Interviewer: The target is a BolA family transcriptional regulator from Pseudomonadota: MISAEIEARLRAELAPLELSIRDDSAQHAGHAGAREGGHFHVAVVSDRFTGLQRLARHRLVYHCLSDLMQRGIHALAIDARAPGEH

The starting nanobody, numbered sequentially along its chain, is: QVQLVESGGGLVQAGGSLRLSCAASGSITNVLRMGWYRQAPGKQRELVAAITEGGSTEYADSVKGRFTISRGNAKNTVYLQMNSLSVEDTAVYYCAAIIMTAIGGGLFLLVKRYWGQGTQVTVSS

Computed backbone of the complex, before any changes:
């Protein structure tokens, strides 16, 4: 399951304090992009994001998952926060 | 809306060269990876070459030493220099890119793969 791979990668690389993965692929079934992989929303809280600007945090998440973007992930929405942020 | 536009395809004799280009346009926060895939009649689409935001490159074994991928100064443009072409290189070449865009009024970033319409490369003997 691609969601399990996403979870394993993010836990290994980011040691998150909070991690939520939502598979939104059913909402996008029937679109041309659906054949190229799933649609996922990731919300992650990690100390690794402290001091990083938003773009740097999202790049860090992307790098954890970059090979999966070649297989299994068509679209990835990222919400990356440091502890205590809202 | 993100669009990828390829150019530079055409007919060339074996041993010749072509240069493909691809430009990404639209509301783009960052281009994380760009490159080309190709699809010959009756075959599956395969990776040809790609270049990452940091400049790292990847090539299919069949094109190593003959094809070179590079990024333009604007970083939303990528070029594929194809040398020593053979009939086996005949295919439709598709630009592909992994692009980050802002969504939810800027609260989230979406990372998604986009494709161009394709450009035909035909190598005659």

Designer: All structures and binding effects here are computed, so they are presumably sensible estimates, but none is a measurement.

Interviewer: What does Leu107Glu, in the binder's CDR3 loop, do?

Designer: It is predicted to be tolerated, with no gain, so the start remains the running best. Both leucine and glutamate only graze the target's Arg54, and the opposite charges form no salt bridge. Elsewhere, binder Leu109 settles against Arg54, while binder Arg33 leaves target Gln70.

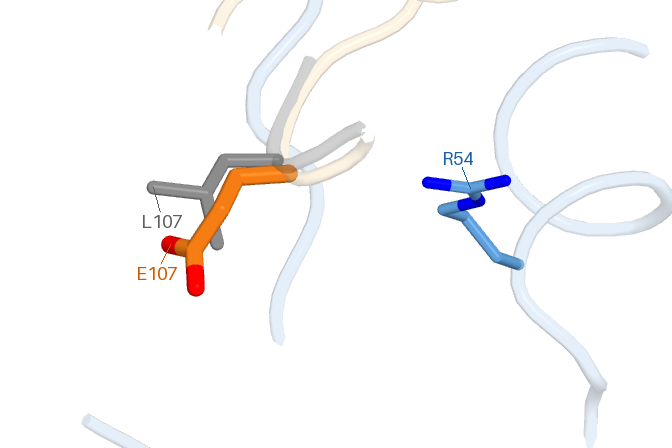
Leu107Glu beside target Arg54, with the old side chain gray, the new one orange and the target's residues blue. The close-ups each come from a single predicted structure, whose polar contacts are dashed; only those that persist from model to model count as bonds in the text.

Interviewer: What about Phe108Val with Val111Lys, both in CDR3?

Designer: Computed binding goes down, and the pair is dropped. Phe108 rests on the target's Asp79, while Val111 sits against its helix residues Tyr62 and Met69. The variant cannot be placed reliably. A charge may suit that hydrophobic patch poorly, but this variant cannot separate the two swaps.

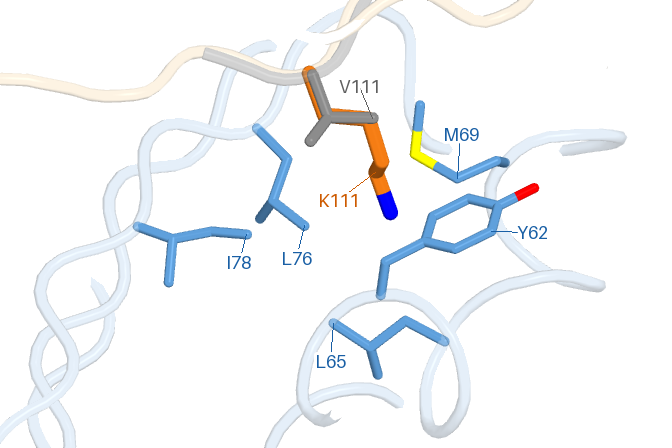
Val111Lys laid onto the earlier design's pose, near target Tyr62, Met69 and Leu76.

Interviewer: And Val111Thr?

Designer: Predicted binding is about level, so valine stays. Threonine keeps the backbone hydrogen bond to target Leu76 and the contact with Tyr62, but loses Met69, while binder Leu109 picks up target Arg54. Its valine-like shape probably makes the hydroxyl acceptable.

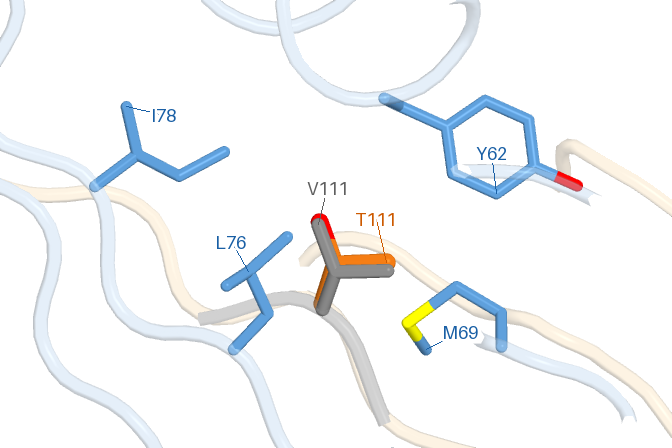
Val111Thr with target Tyr62, Met69, Leu76 and Ile78.

Interviewer: How does Ile98Met, early in CDR3, fare?

Designer: It makes little difference to computed binding and is not kept. Ile98 shares the target's Tyr62 and Met69 with binder Val111. Methionine is also hydrophobic and might serve similarly, though its placement is too uncertain to tell.

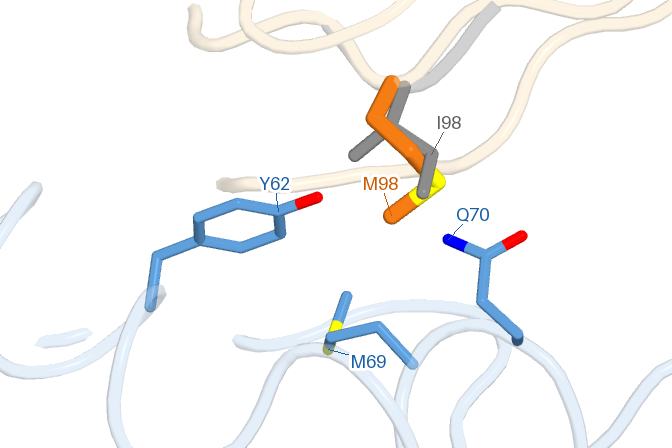
Ile98Met near target Tyr62, Met69 and Gln70.

Interviewer: And Arg113Lys, at the other end of that loop?

Designer: The swap is predicted to be tolerated, leaving the running best unchanged. Arginine hydrogen-bonds to the backbone of target Met69. Lysine reaches the backbone of target Glu36 instead and leans on His74, with which both residues make a backbone hydrogen bond. The exchange seems roughly even.

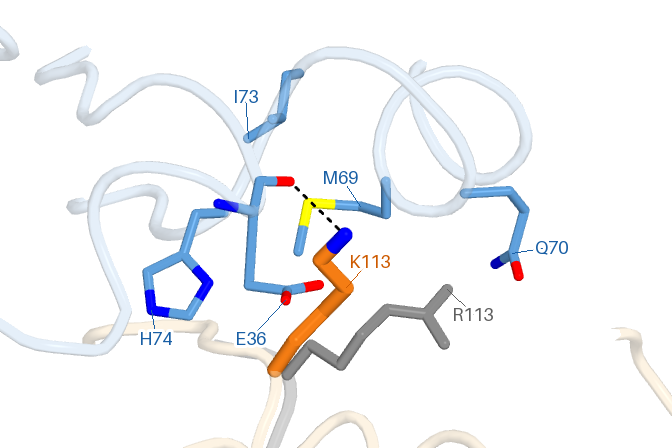
Arg113Lys with target Glu36, Met69 and His74.

Interviewer: What happens with Leu107Asp?

Designer: Computed binding holds steady, so leucine stays. Where leucine only brushes target Arg54, aspartate makes a hydrogen bond to it involving the backbone. Binder Leu109 and Leu110 also gain contacts with target Arg54 and Leu76, respectively. Extra contacts need not mean better predicted binding.

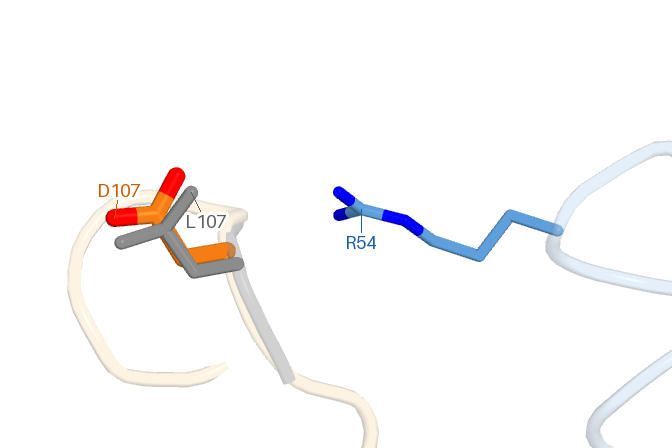
Leu107Asp beside target Arg54.

Interviewer: What of Arg33Tyr in CDR1, together with Ile98Val?

Designer: This variant is predicted to bind worse and is set aside. Arg33 lies against target Gln70, and Ile98 against Tyr62 and Met69, but their replacements have no dependable placement. The shorter valine may cover that patch less well, although either swap could be responsible.

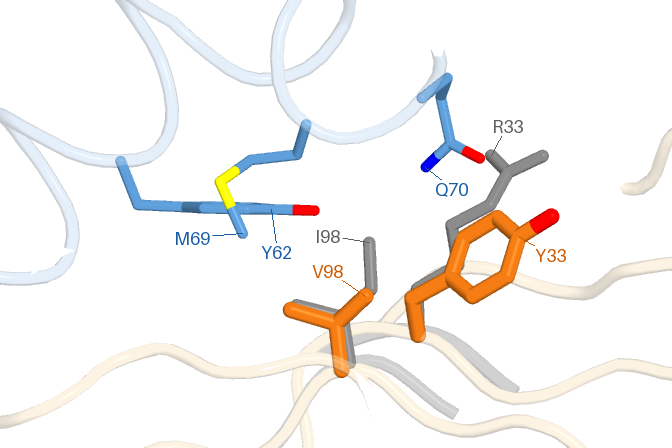
Arg33Tyr and Ile98Val near target Tyr62, Met69 and Gln70.

Interviewer: How about Val111Arg?

Designer: It is predicted to be damaging, so it is not carried forward. How the variant docks is unclear. I infer that a long, charged side chain fits poorly where compact valine meets the target's Tyr62 and Met69.

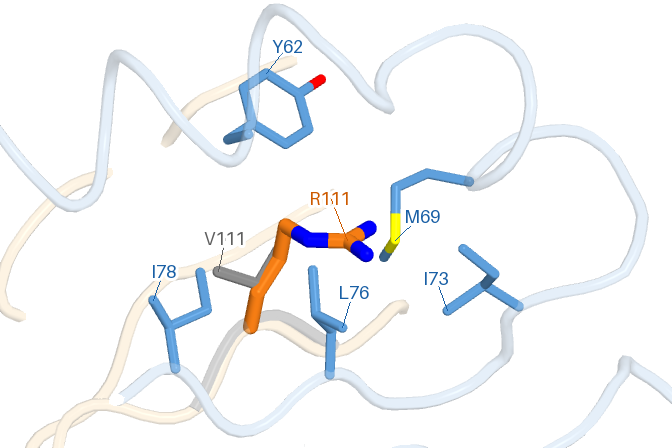
Val111Arg laid onto the earlier design's pose, near target Tyr62, Met69 and Leu76.

Interviewer: What does Glu53Trp do in CDR2?

Designer: Computed binding falls, and glutamate stays. Glu53 forms a salt bridge with Arg59 on the target's helix. The variant's arrangement is uncertain, but tryptophan cannot supply that negative charge, and its bulk may add to the cost.

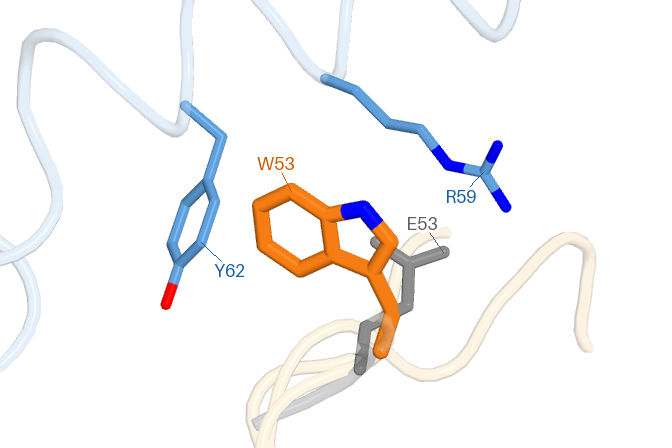
Glu53Trp near target Arg59 and Tyr62.

Interviewer: And Ile98Val with Met100His, both in CDR3?

Designer: Together they are predicted to bind worse, and neither is kept. Met100 lies on target Leu55 and His58, along the helix from where binder Ile98 meets Tyr62. No trustworthy arrangement emerges for the variant. Poorer hydrophobic packing is plausible, but Ile98Val has not appeared alone, so it cannot take the blame.

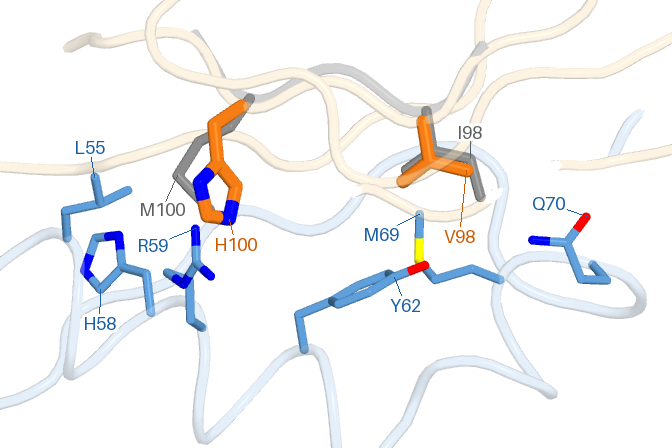
Ile98Val and Met100His near target Leu55, His58, Tyr62 and Met69.

Interviewer: What about Leu109Asp in CDR3?

Designer: Computed binding goes up, making this the running best. Like leucine, aspartate rests against target His58 and pairs its backbone with Ile78, but it also hydrogen-bonds to His58. That added polar interaction may explain the gain.

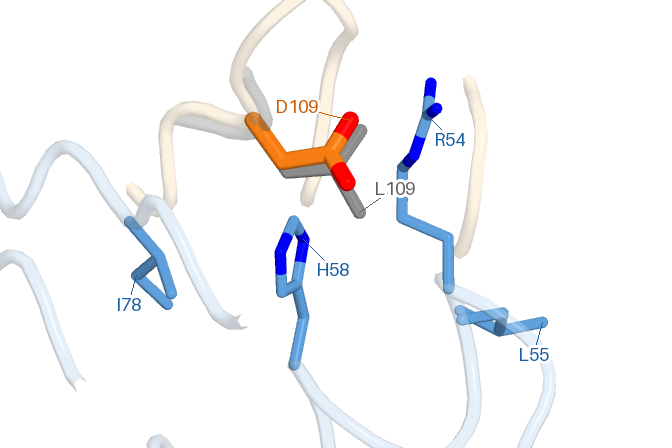
Leu109Asp with target Arg54, His58 and Ile78.

Interviewer: On that background, how does Phe108Ile do?

Designer: It is predicted to be advantageous and joins Asp109 in the running best. Phenylalanine contacts target Asp79, whereas isoleucine touches both Ala77 and Asp79 on the same strand. Side chains branched near the backbone favor an extended shape, which may help CDR3 lie along that strand.

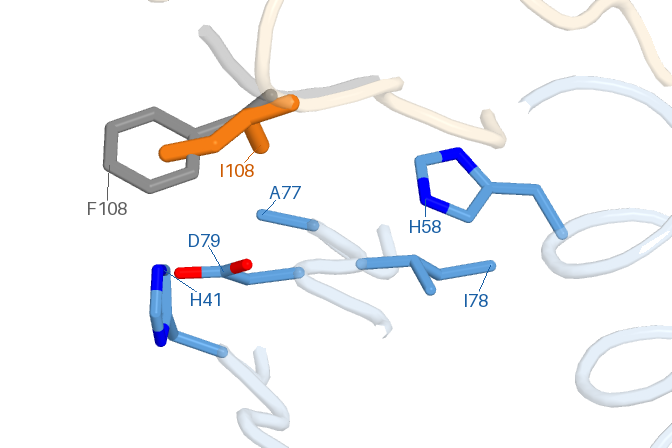
Phe108Ile with target Ala77, Ile78 and Asp79.

Interviewer: And Val111Lys by itself?

Designer: The variant is predicted to bind far worse, so valine stays. Valine's packing against target Tyr62 and Met69 gives way to an unresolved arrangement. This time lysine alone is responsible. With threonine tolerated and arginine damaging in the predictions, the site appears to need something compact and uncharged.

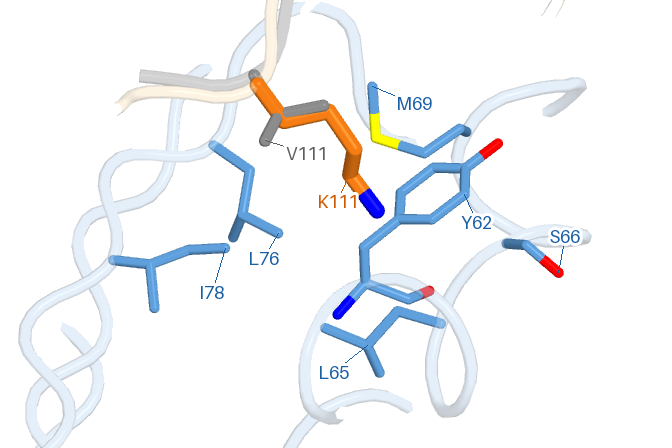
Val111Lys laid onto the earlier design's pose, near target Tyr62, Leu65, Ser66 and Met69.

Interviewer: What about its neighbor, with Leu110Trp?

Designer: Computed binding drops sharply, and the swap is discarded. Leucine touches target Ala75 and Ala77, and tryptophan adds His39 and Leu76. Binder Met100 gains target Leu55, but binder Val111 loses Tyr62. The large ring may shift the loop, sacrificing packing that matters more than what it adds.

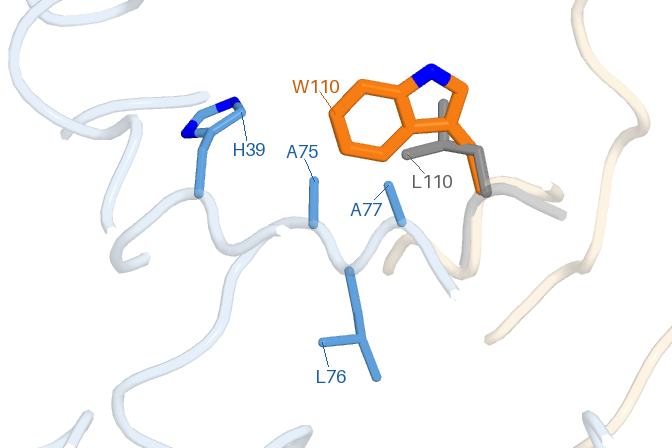
Leu110Trp with target His39, Ala75, Leu76 and Ala77.

Interviewer: How does Arg113Gln fare?

Designer: Predicted binding is essentially unchanged, and the running best stays as it is. Here arginine has a salt bridge to target Glu36 and hydrogen bonds to the backbones of Met69 and His74. Glutamine bonds to target Gln70 instead, and binder Trp115 loses its hydrogen bond to Glu36. Those polar links appear replaceable.

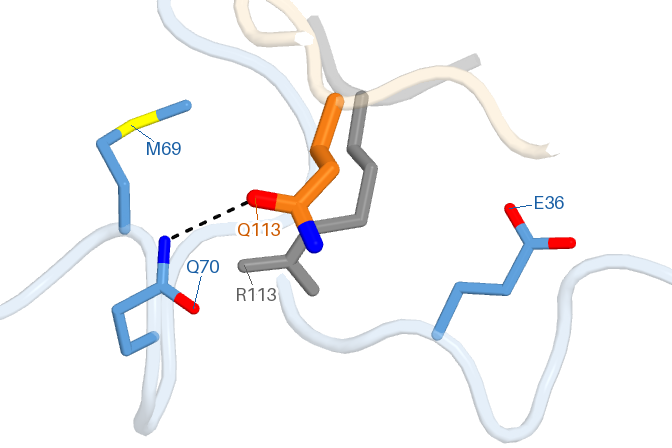
Arg113Gln with target Glu36, Met69 and Gln70.

Interviewer: And Asn30Ala, in CDR1?

Designer: This variant is predicted to bind better and becomes the running best. Asparagine rests on target Leu55, whereas alanine only skims Leu55 and Arg59, and binder Thr29 takes over the Leu55 contact. The smaller side chain may let the loop settle more comfortably against the helix.

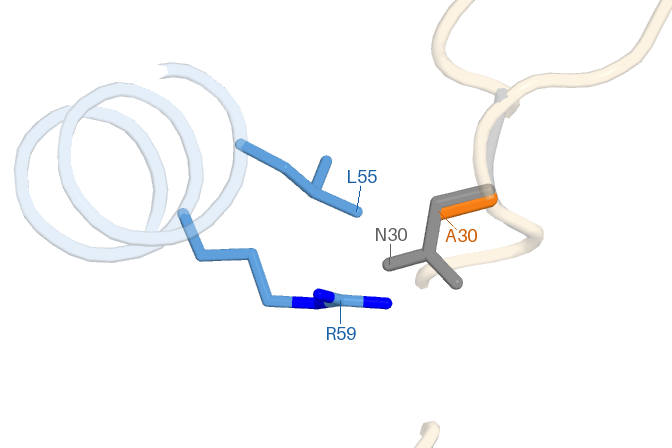
Asn30Ala near target Leu55 and Arg59.

Interviewer: What happens with Asp109Ala and Arg113Gln together?

Designer: Computed binding rises, and both are carried forward. Alanine gives up aspartate's hydrogen bond to target His58 and the salt bridge it now makes with Arg54, but keeps the His58 packing and the backbone pairing with Ile78. Glutamine loses arginine's hydrogen bonds to target Met69 and Gln70, and only brushes Gln70 and His74.

Elsewhere, the binder's framework Tyr37 gains a hydrogen bond to Gln70, and its Leu107 a backbone hydrogen bond to His58. Binder Glu53, Leu110 and Lys112 lose packing against target Arg59, Ala77 and His74, respectively. These contacts do not clearly explain the gain. Arg113Gln alone is neutral on an earlier background, which hints at alanine or the combination without settling it.

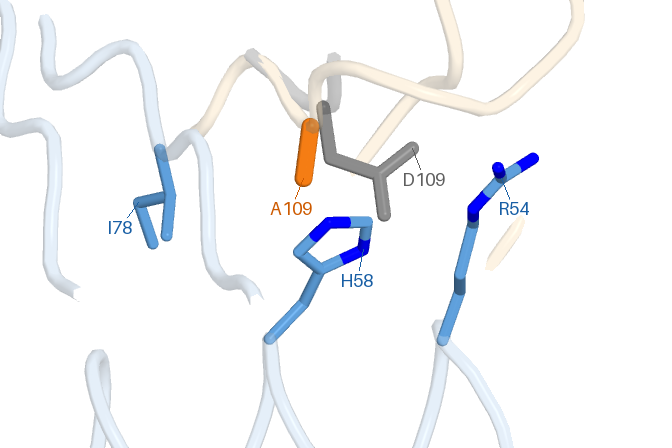
Asp109Ala with target Arg54, His58 and Ile78.

Interviewer: Which variant ranks best overall?

Designer: The one carrying Asn30Ala, Phe108Ile, Leu109Ala and Arg113Gln relative to the start. It is predicted to bind far better than the starting nanobody, with a confidently modelled interface.

Its sequence is: QVQLVESGGGLVQAGGSLRLSCAASGSITAVLRMGWYRQAPGKQRELVAAITEGGSTEYADSVKGRFTISRGNAKNTVYLQMNSLSVEDTAVYYCAAIIMTAIGGGLIALVKQYWGQGTQVTVSS

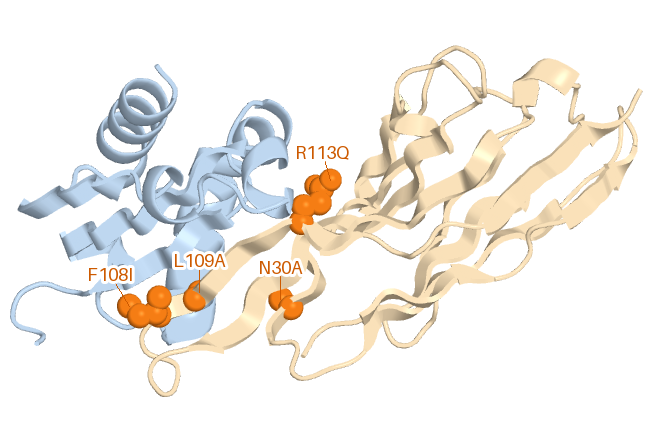
The whole final complex, with the target pale blue, the binder pale orange and the side chains that differ from the start as orange spheres.

Interviewer: What does this target want from a binder?

Designer: The predictions favor a CDR3 that runs along the target's strand, with binder positions 109 and 111 pairing backbones with target Ile78 and Leu76. They favor a compact, uncharged residue at 111, which joins binder Ile98 against target Tyr62 and Met69, while binder Leu32 also covers Tyr62. Isoleucine suits position 108, over target Ala77 and Asp79. At 109, side chains smaller than leucine do well, and a charge appears unnecessary.

Along the target's helix, the favored design keeps the acidic Glu53 opposite target Arg59, Met100 on target His58, and a small residue at 30, with Thr29 on target Leu55. Binder positions 107 and 113 accept the alternatives tried. The predictions argue against long, positively charged side chains at 111 and tryptophan at 53 or 110, and suggest caution with Ile98Val combined with either Arg33Tyr or Met100His.